Student: The target is a putative bacterial pterin-4-alpha-carbinolamine dehydratase.

Target sequence: MSLSDQHCTPCQGGVEPMAETAAREHLTALPEWELAEGGRRLRRARDFPDFARALDFVNRVGELAEREGHHPDLALGYGYVRIELYTHKIDGLHENDFILAAKIDRL

Starting minibinder: QSPFEILRELYEEIKKGDLSNKEFYKLVKKFIKKHGNKYLTLIDPNGGKGEKPPEIIIRAPDN

Modelled complex:
Amino acid sequence: MSLSDQHCTPCQGGVEPMAETAAREHLTALPEWELAEGGRRLRRARDFPDFARALDFVNRVGELAEREGHHPDLALGYGYVRIELYTHKIDGLHENDFILAAKIDRL
Amino acid sequence: QSPFEILRELYEEIKKGDLSNKEFYKLVKKFIKKHGNKYLTLIDPNGGKGEKPPEIIIRAPDN
């Protein structure tokens, strides 16, 4: 079962963030993404022809995030979007972050 | 109110705009000021003086 076929679930408090080695294993399924902040963040950027298409993408990400109950941080600029994922409760990466990243790639 | 619901409202206001960077900046600044937003931040690297467009930062409410 691929990551994009799974669904995000509520993260329990007190769970340790994913170790960087495990995060890198998950990252092999997400070639357009990279780790940041010592493996505590998952990041990608996308380019678009103009602002309208970048904004449309942000709205589509928003709809997905609402359905999954898990949300990215976004930077919306003229012709680009930067995306950052992590789980606030653990200040690091969780399976949900990789699931949502895979779903974002299919938008 | 989540940042994505607020951003959807902004989209409905502008829709298919061929807005210049200055027009876009003014609209977004006005919109963010109106909604009093801890989740939406306007970053303007040139203080409104340059040709580089600003960024809208959308922070996740909770995960």
């Amino acid at each position: 079962m691929s990551l994009s076929d799974q669904h995000c679930t509520p993260c329990q408090g007190g769970v340790e963030p994913m170790a960087e080695t495990a995060a890198r294993e998950h990252l092999t399924a997400l070639p357009e993404w990279e780790l940041a902040e010592g493996g505590r963040r998952l990041r990608r950027a996308r380019d678009f022809p103009d602002f309208a298409r970048a904004l449309d993408f942000v709205n589509r990400v928003g709809e997905l995030a609402e359905r999954e109950g898990h949300h990215p941080d976004l930077a919306l600029g003229y012709g680009y979007v930067r995306i950052e994922l992590y789980t606030h409760k653990i200040d690091g990466l969780h399976e949900n972050d990789f699931i949502l990243a895979a779903k974002i790639d299919r938008l | 109110q989540s940042p994505f619901e607020i951003l959807r409202e902004l989209y409905e206001e502008i829709k298919k705009g061929d807005l210049s960077n200055k027009e876009f900046y003014k609209l977004v600044k006005k919109f963010i000021k109106k909604h009093g937003n801890k989740y939406l931040t306007l970053i303007d690297p040139n203080g409104g003086k340059g040709e580089k467009p600003p960024e809208i930062i959308i922070r996740a409410p909770d995960n």

Tutor: The structures and binding effects we discuss are all computed, so however plausible they look, none is a measurement.

Student: The first trial makes F4L in the binder's first helix. What happens?

Tutor: Predicted affinity is about the same. F4 lies against the target's G62, H71 and L74, while the smaller leucine keeps only G62. Binder L10 also comes to rest on target L55, which may offset the loss. The starting design remains our template, the best so far, on which each trial builds.

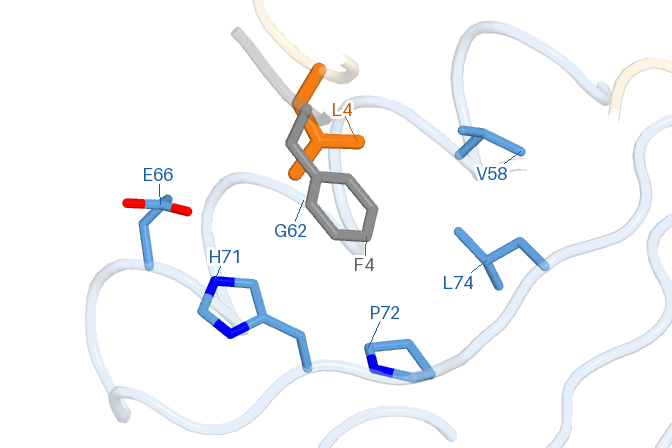
F4L beside target G62, H71 and L74, with the old side chain gray, the new one orange and target residues blue. Here and below, any dashes link polar atoms that lie close in one sampled model; only those that persist from model to model count as bonds in the text.

Student: What about I58M, R59H and A60R, where the binder's second strand runs into a loop?

Tutor: Predicted affinity is far lower, and the binder cannot be placed reliably. In the template, I58 pairs its backbone with target L74 and nestles against it, R59 grazes target D73, and A60 touches target H71 while hydrogen-bonding to D73 through the backbone. A bulky arginine might crowd that junction, but the three effects can't be separated.

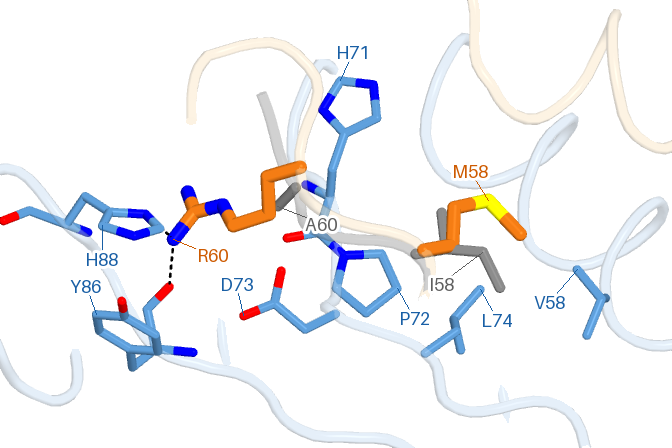
A60R and I58M near target H71, D73 and L74.

Student: And N63H, at the binder's C-terminus?

Tutor: There is little change in predicted affinity. N63 hydrogen-bonds to the target's H70 and to the backbone of H71 and Y86, whereas histidine only brushes G69, H71 and K89. Binder L10 again meets target L55. Those terminal bonds seem dispensable, perhaps because a chain end is mobile anyway.

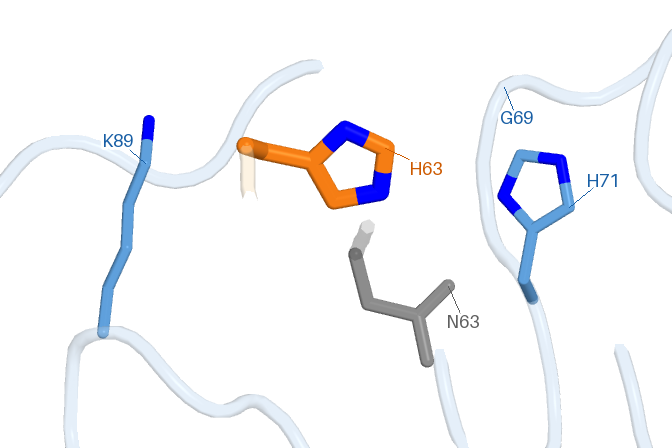
N63H near target G69, H71 and K89, with the old binder laid onto the new pose.

Student: Suppose we combine Y11N in the first helix with I58F and A60T.

Tutor: Predicted affinity drops a long way, with no dependable bound structure. Y11 normally covers L55 and N59 on a target helix, a surface that asparagine is probably too short to span. The other mutations add bulk by target L74 and H71, so any of the three could be responsible.

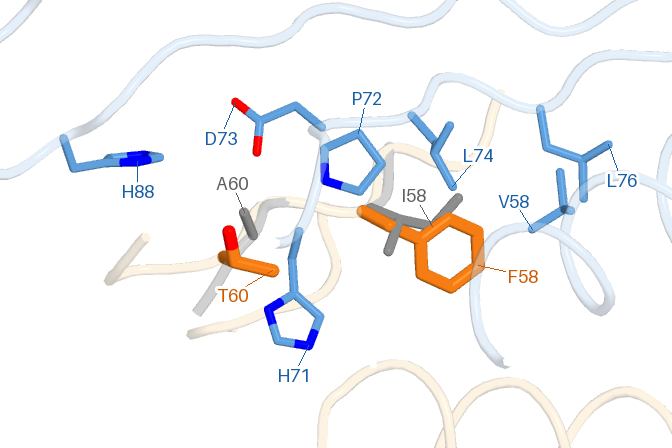
A60T and I58F near target H71, D73 and L74.

Student: How does A60S fare alone?

Tutor: It leaves predicted affinity roughly unchanged. Serine keeps alanine's contact with target H71 and the backbone hydrogen bond to D73. It is nearly as small, and there appears to be room for its hydroxyl, though no reward for it.

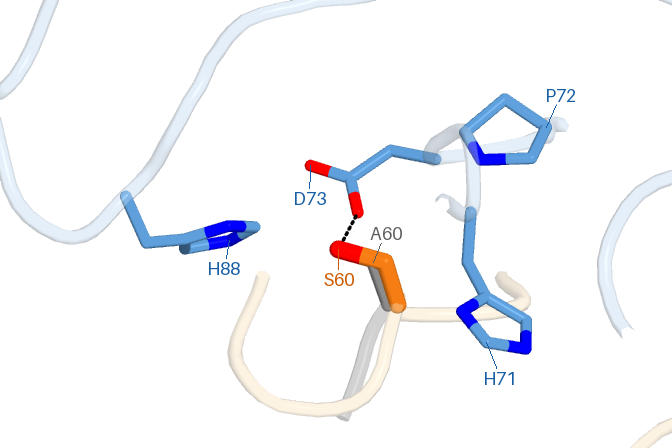
A60S beside target H71 and D73.

Student: Next come F4E and I14F in the first helix, with E55D in the second strand.

Tutor: These give much lower predicted affinity and an uncertain placement. F4E puts a charge where a ring meets target L74, and I14F enlarges a side chain that touches target F51. E55D shortens the one that hydrogen-bonds to target Y80 and forms a salt bridge with R82. Burying a charge is usually costly, but that is only one possible cause.

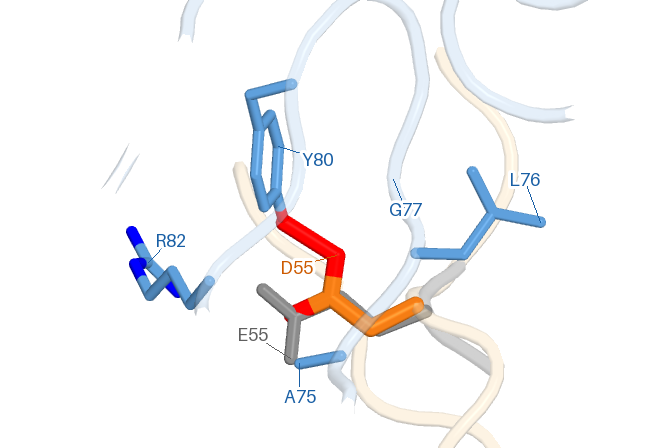
E55D near target Y80 and R82.

Student: What does I58E do by itself?

Tutor: Predicted affinity is far lower, and no trustworthy complex emerges. Glutamate could in principle make the same backbone bond to target L74, so the side chain is the likely problem. Isoleucine is branched, favors strands and suits a greasy neighbor, whereas a carboxylate there would have to give up water.

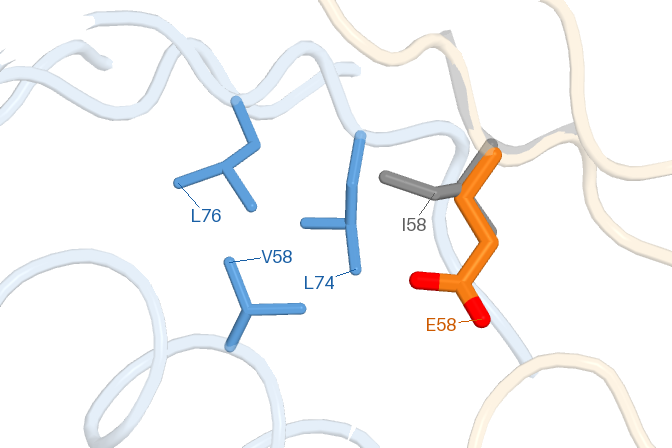
I58E facing target V58, L74 and L76.

Student: Now S2D, near the binder's N-terminus, together with R59F and N63H?

Tutor: Lower predicted affinity, with the binding arrangement left in doubt. S2 lightly touches target E66, so aspartate could bring repulsion, and R59F removes a positive charge beside target D73. Since N63H is tolerated alone, suspicion falls on those two or on the combination.

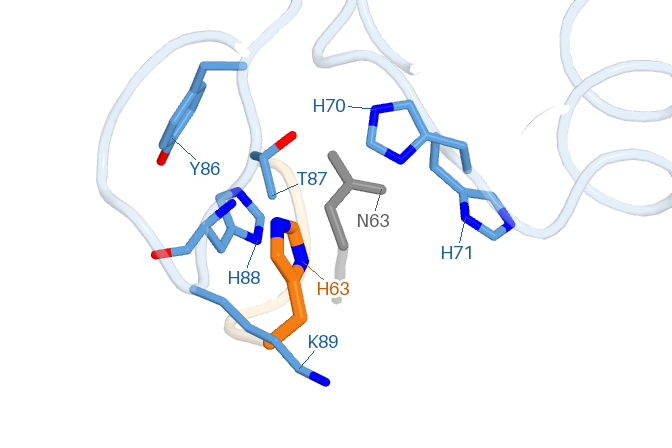
N63H near target H70, H71 and Y86, with the variant laid onto the earlier design's pose.

Student: Take S2L, L7D and E55F.

Tutor: Predicted affinity falls steeply, and where the binder sits becomes unclear. L7, in the first helix, rests on target L55, an unwelcoming neighbor for aspartate. E55F gives up the polar links to target Y80 and R82, and S2L puts a greasy group near target E66. None is isolated here.

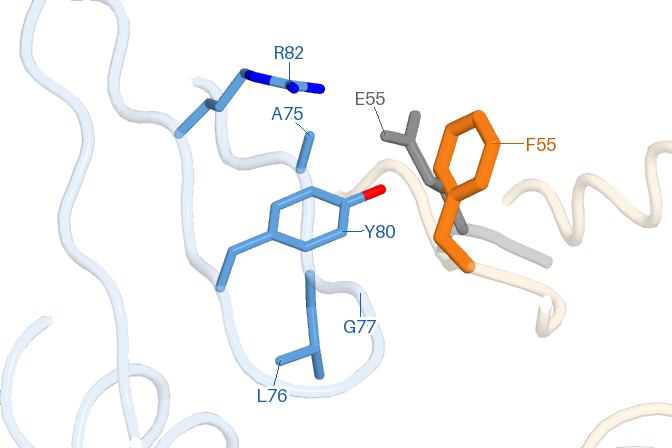
E55F near target Y80 and R82.

Student: And just E55L?

Tutor: Predicted affinity holds about level. The leucine still leans on target Y80, although the hydrogen bond and the salt bridge to R82 are gone, and binder L10 picks up the target's own L55. So those polar links look optional, and losing them is unlikely to explain the previous trial on its own.

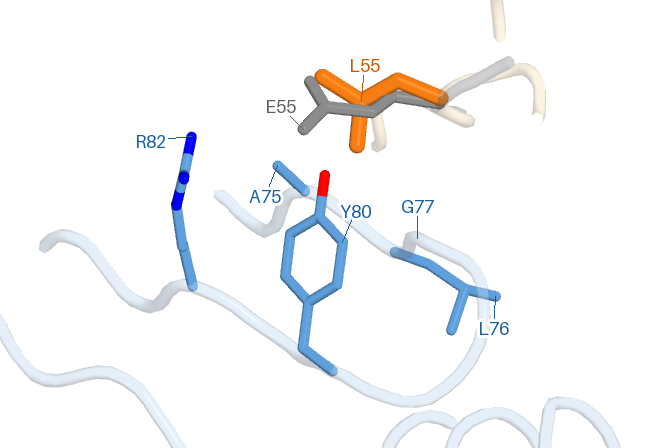
E55L beside target Y80 and R82.

Student: What if position 58 gets an uncharged polar residue, with I58Q?

Tutor: Predicted affinity is again far lower, with no reliable placement. Charge therefore cannot be the whole explanation for glutamate. Both replacements are polar and lack isoleucine's branching near the backbone, which suggests that a hydrophobic fit against target L74, strand preference, or both matter here.

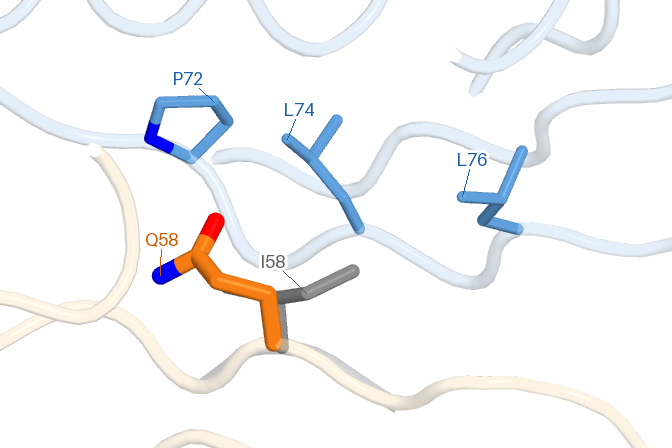
I58Q near target P72, L74 and L76.

Student: How about L7Y, I58R and A60Y?

Tutor: The result is a large fall in predicted affinity and an unsettled complex. Large rings replace the side chains touching target L55 and H71, and a long, charged one replaces the isoleucine against L74. The single mutations at 58 make I58R a suspect, though crowding by either tyrosine could contribute.

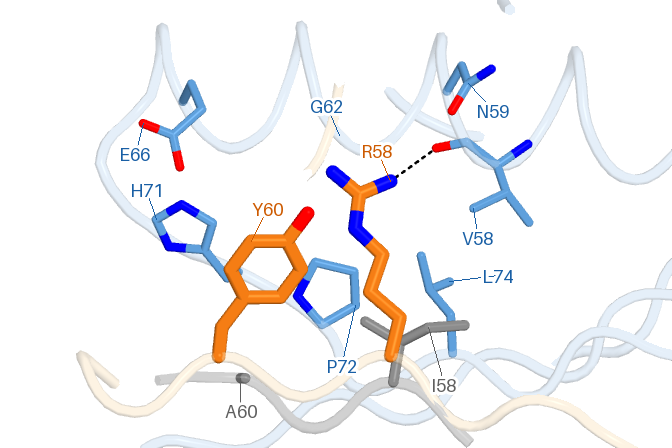
I58R and A60Y near target G62, H71 and L74.

Student: Then F4Y and I58K, with P61I in the binder's final loop?

Tutor: Far lower predicted affinity here too, and the binder has no well-defined position. F4Y adds a hydroxyl near target G62 and L74, P61I removes a rigid ring resting on target H71, and I58K brings a charge to L74. With position 58 changed, we learn little about the other two.

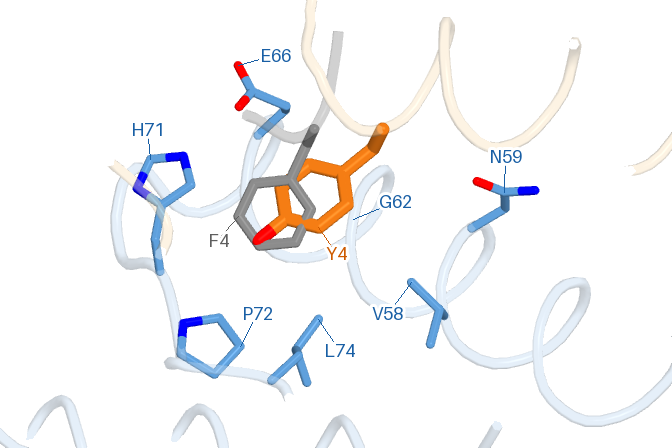
F4Y near target G62, H71 and L74.

Student: What comes of F24K, in the binder's second helix?

Tutor: Predicted affinity is higher, and this becomes the template. F24 lies against target F51, while lysine merely skims target Y78. Other contacts appear, with binder V28 on F51, P54 on Y78 and L10 on target L55. Removing the ring may let the binder settle differently, since the lysine's own contact hardly explains the gain.

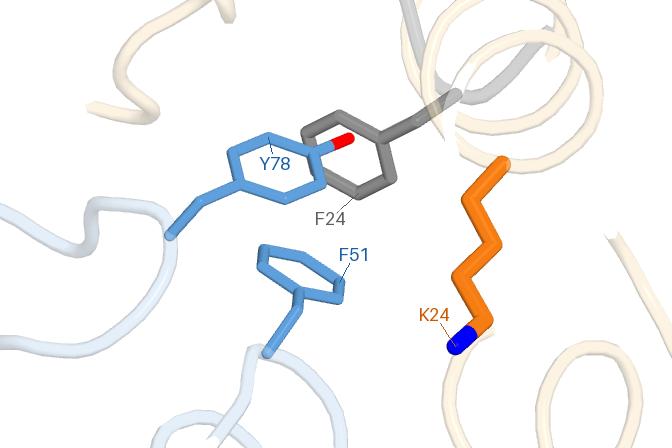
F24K near target F51 and Y78.

Student: On that template, what about Y11H, K24I and the loop mutation G50Q?

Tutor: Predicted affinity stays much the same. Histidine touches target L55 and D56, as Y11 does in this template, isoleucine reaches target F51, and position 50 has no lasting contact before or after. Binder N21 gains a hydrogen bond to target Y78, while P54 loses its contact there. Lysine seems not to be essential at 24, though effects could be cancelling. We keep the template with K24.

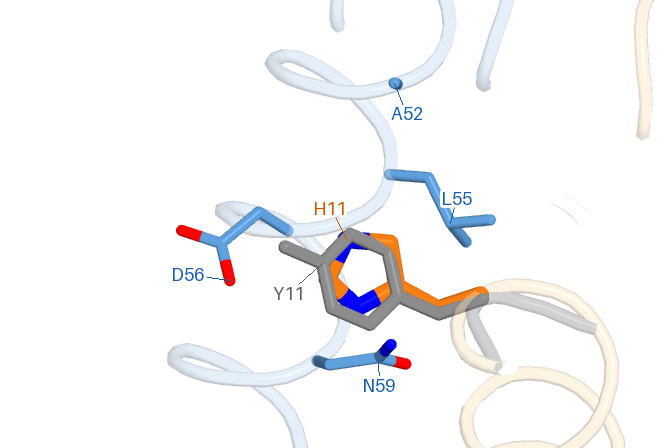
Y11H beside target L55 and D56.

Student: Does R59K make a difference?

Tutor: Hardly any to predicted affinity. Arginine only grazes the target's P72 and D73, whereas lysine forms a salt bridge with D73, and binder Y11 adds a contact with target A52. An exposed ion pair competes with water, which may be why it earns so little. The template stays.

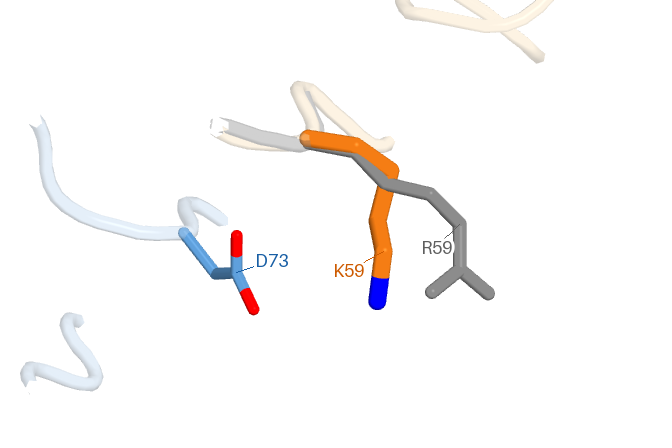
R59K beside target D73.

Student: And I57R, in the second strand?

Tutor: Predicted affinity is similar to the template's. Both side chains lie over target A75. Neighbors in a strand point in opposite directions, so 57 probably faces a more open side than 58, where arginine's carbon chain can make contact while its charge stays in water.

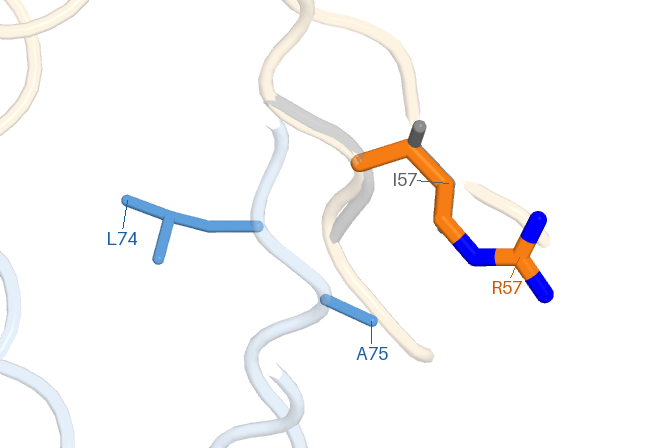
I57R near target L74 and A75.

Student: What about V28I, in the second helix?

Tutor: No real shift in predicted affinity follows. Isoleucine meets target F51 just as valine does, and binder Y11 gains a contact with target A52. Either branched hydrophobic residue seems adequate, so the template keeps valine.

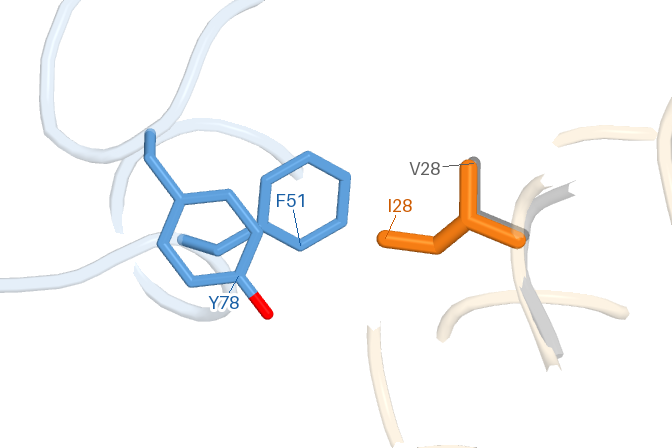
V28I near target F51 and Y78.

Student: Now the loop mutations G17I and G47K, together with R59K?

Tutor: Predicted affinity is far higher, making this the new template. Neither 17 nor 47 keeps a steady target contact, before or after, while K59 forms its salt bridge with target D73. Binder S2 gains a hydrogen bond to target E66 and F4 reaches target P72. Meanwhile, binder E5 approaches the like charge of E66, L7 and L10 leave target L55, and P53 leaves target Y78.

These contacts don't readily explain so large a gain. R59K alone changes little, so the glycine replacements probably matter, separately or in combination, perhaps by restricting the loops and shifting how the helices sit.

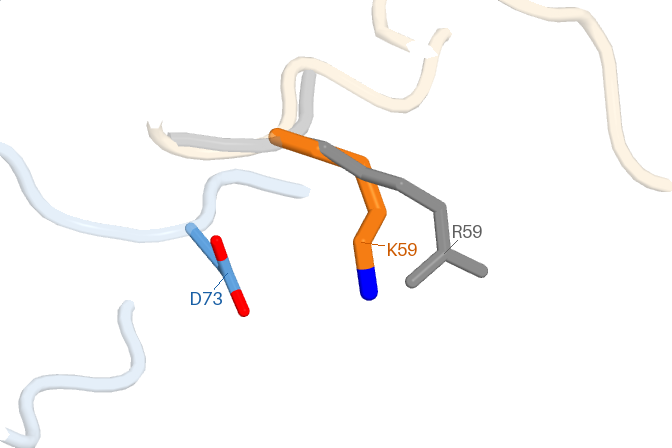
R59K next to target D73.

Student: Which design is best overall?

Tutor: That one, which carries G17I, F24K, G47K and R59K. Its predicted affinity is far higher than the starting design's, and its interface is modelled with confidence.

Final sequence: QSPFEILRELYEEIKKIDLSNKEKYKLVKKFIKKHGNKYLTLIDPNKGKGEKPPEIIIKAPDN

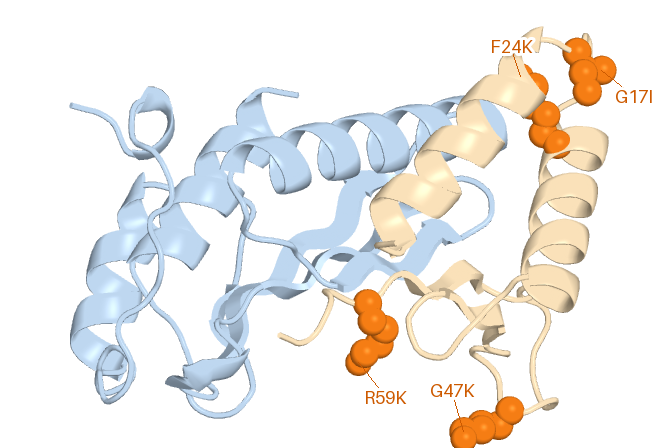
The final complex, with the target pale blue, the binder pale orange and side chains that differ from the start as orange spheres.

Student: So what does this target want from a binder?

Tutor: The predictions favor a strand that pairs with the target's own, with binder I56 and I58 bonded through the backbone to target L76 and L74. Isoleucine at 58 has the strongest support, as every design replacing it has far lower predicted affinity. Just beyond it, a small alanine or serine at 60 fits against target H71.

They also favor covering the target's hydrophobic patches. Binder F4, or leucine, sits over G62, and Y11 spans L55 and N59 while hydrogen-bonding to D56. Around target F51 lie binder K24, Y25 and a branched residue at 28, with N21 bonding to the nearby target backbone. Lysine is preferred to phenylalanine at 24, and replacing the loop glycines at 17 and 47 looks promising, though only tried as part of a group.

Binder positions 55, 57 and 63 tolerate some change, and the salt bridges to target R82 and D73 count for little individually. Above all, the predictions argue against polar or charged side chains at 58. More tentatively, since these appear only in combinations, they argue against acidic residues at 4 and 7 and bulky ones at 60.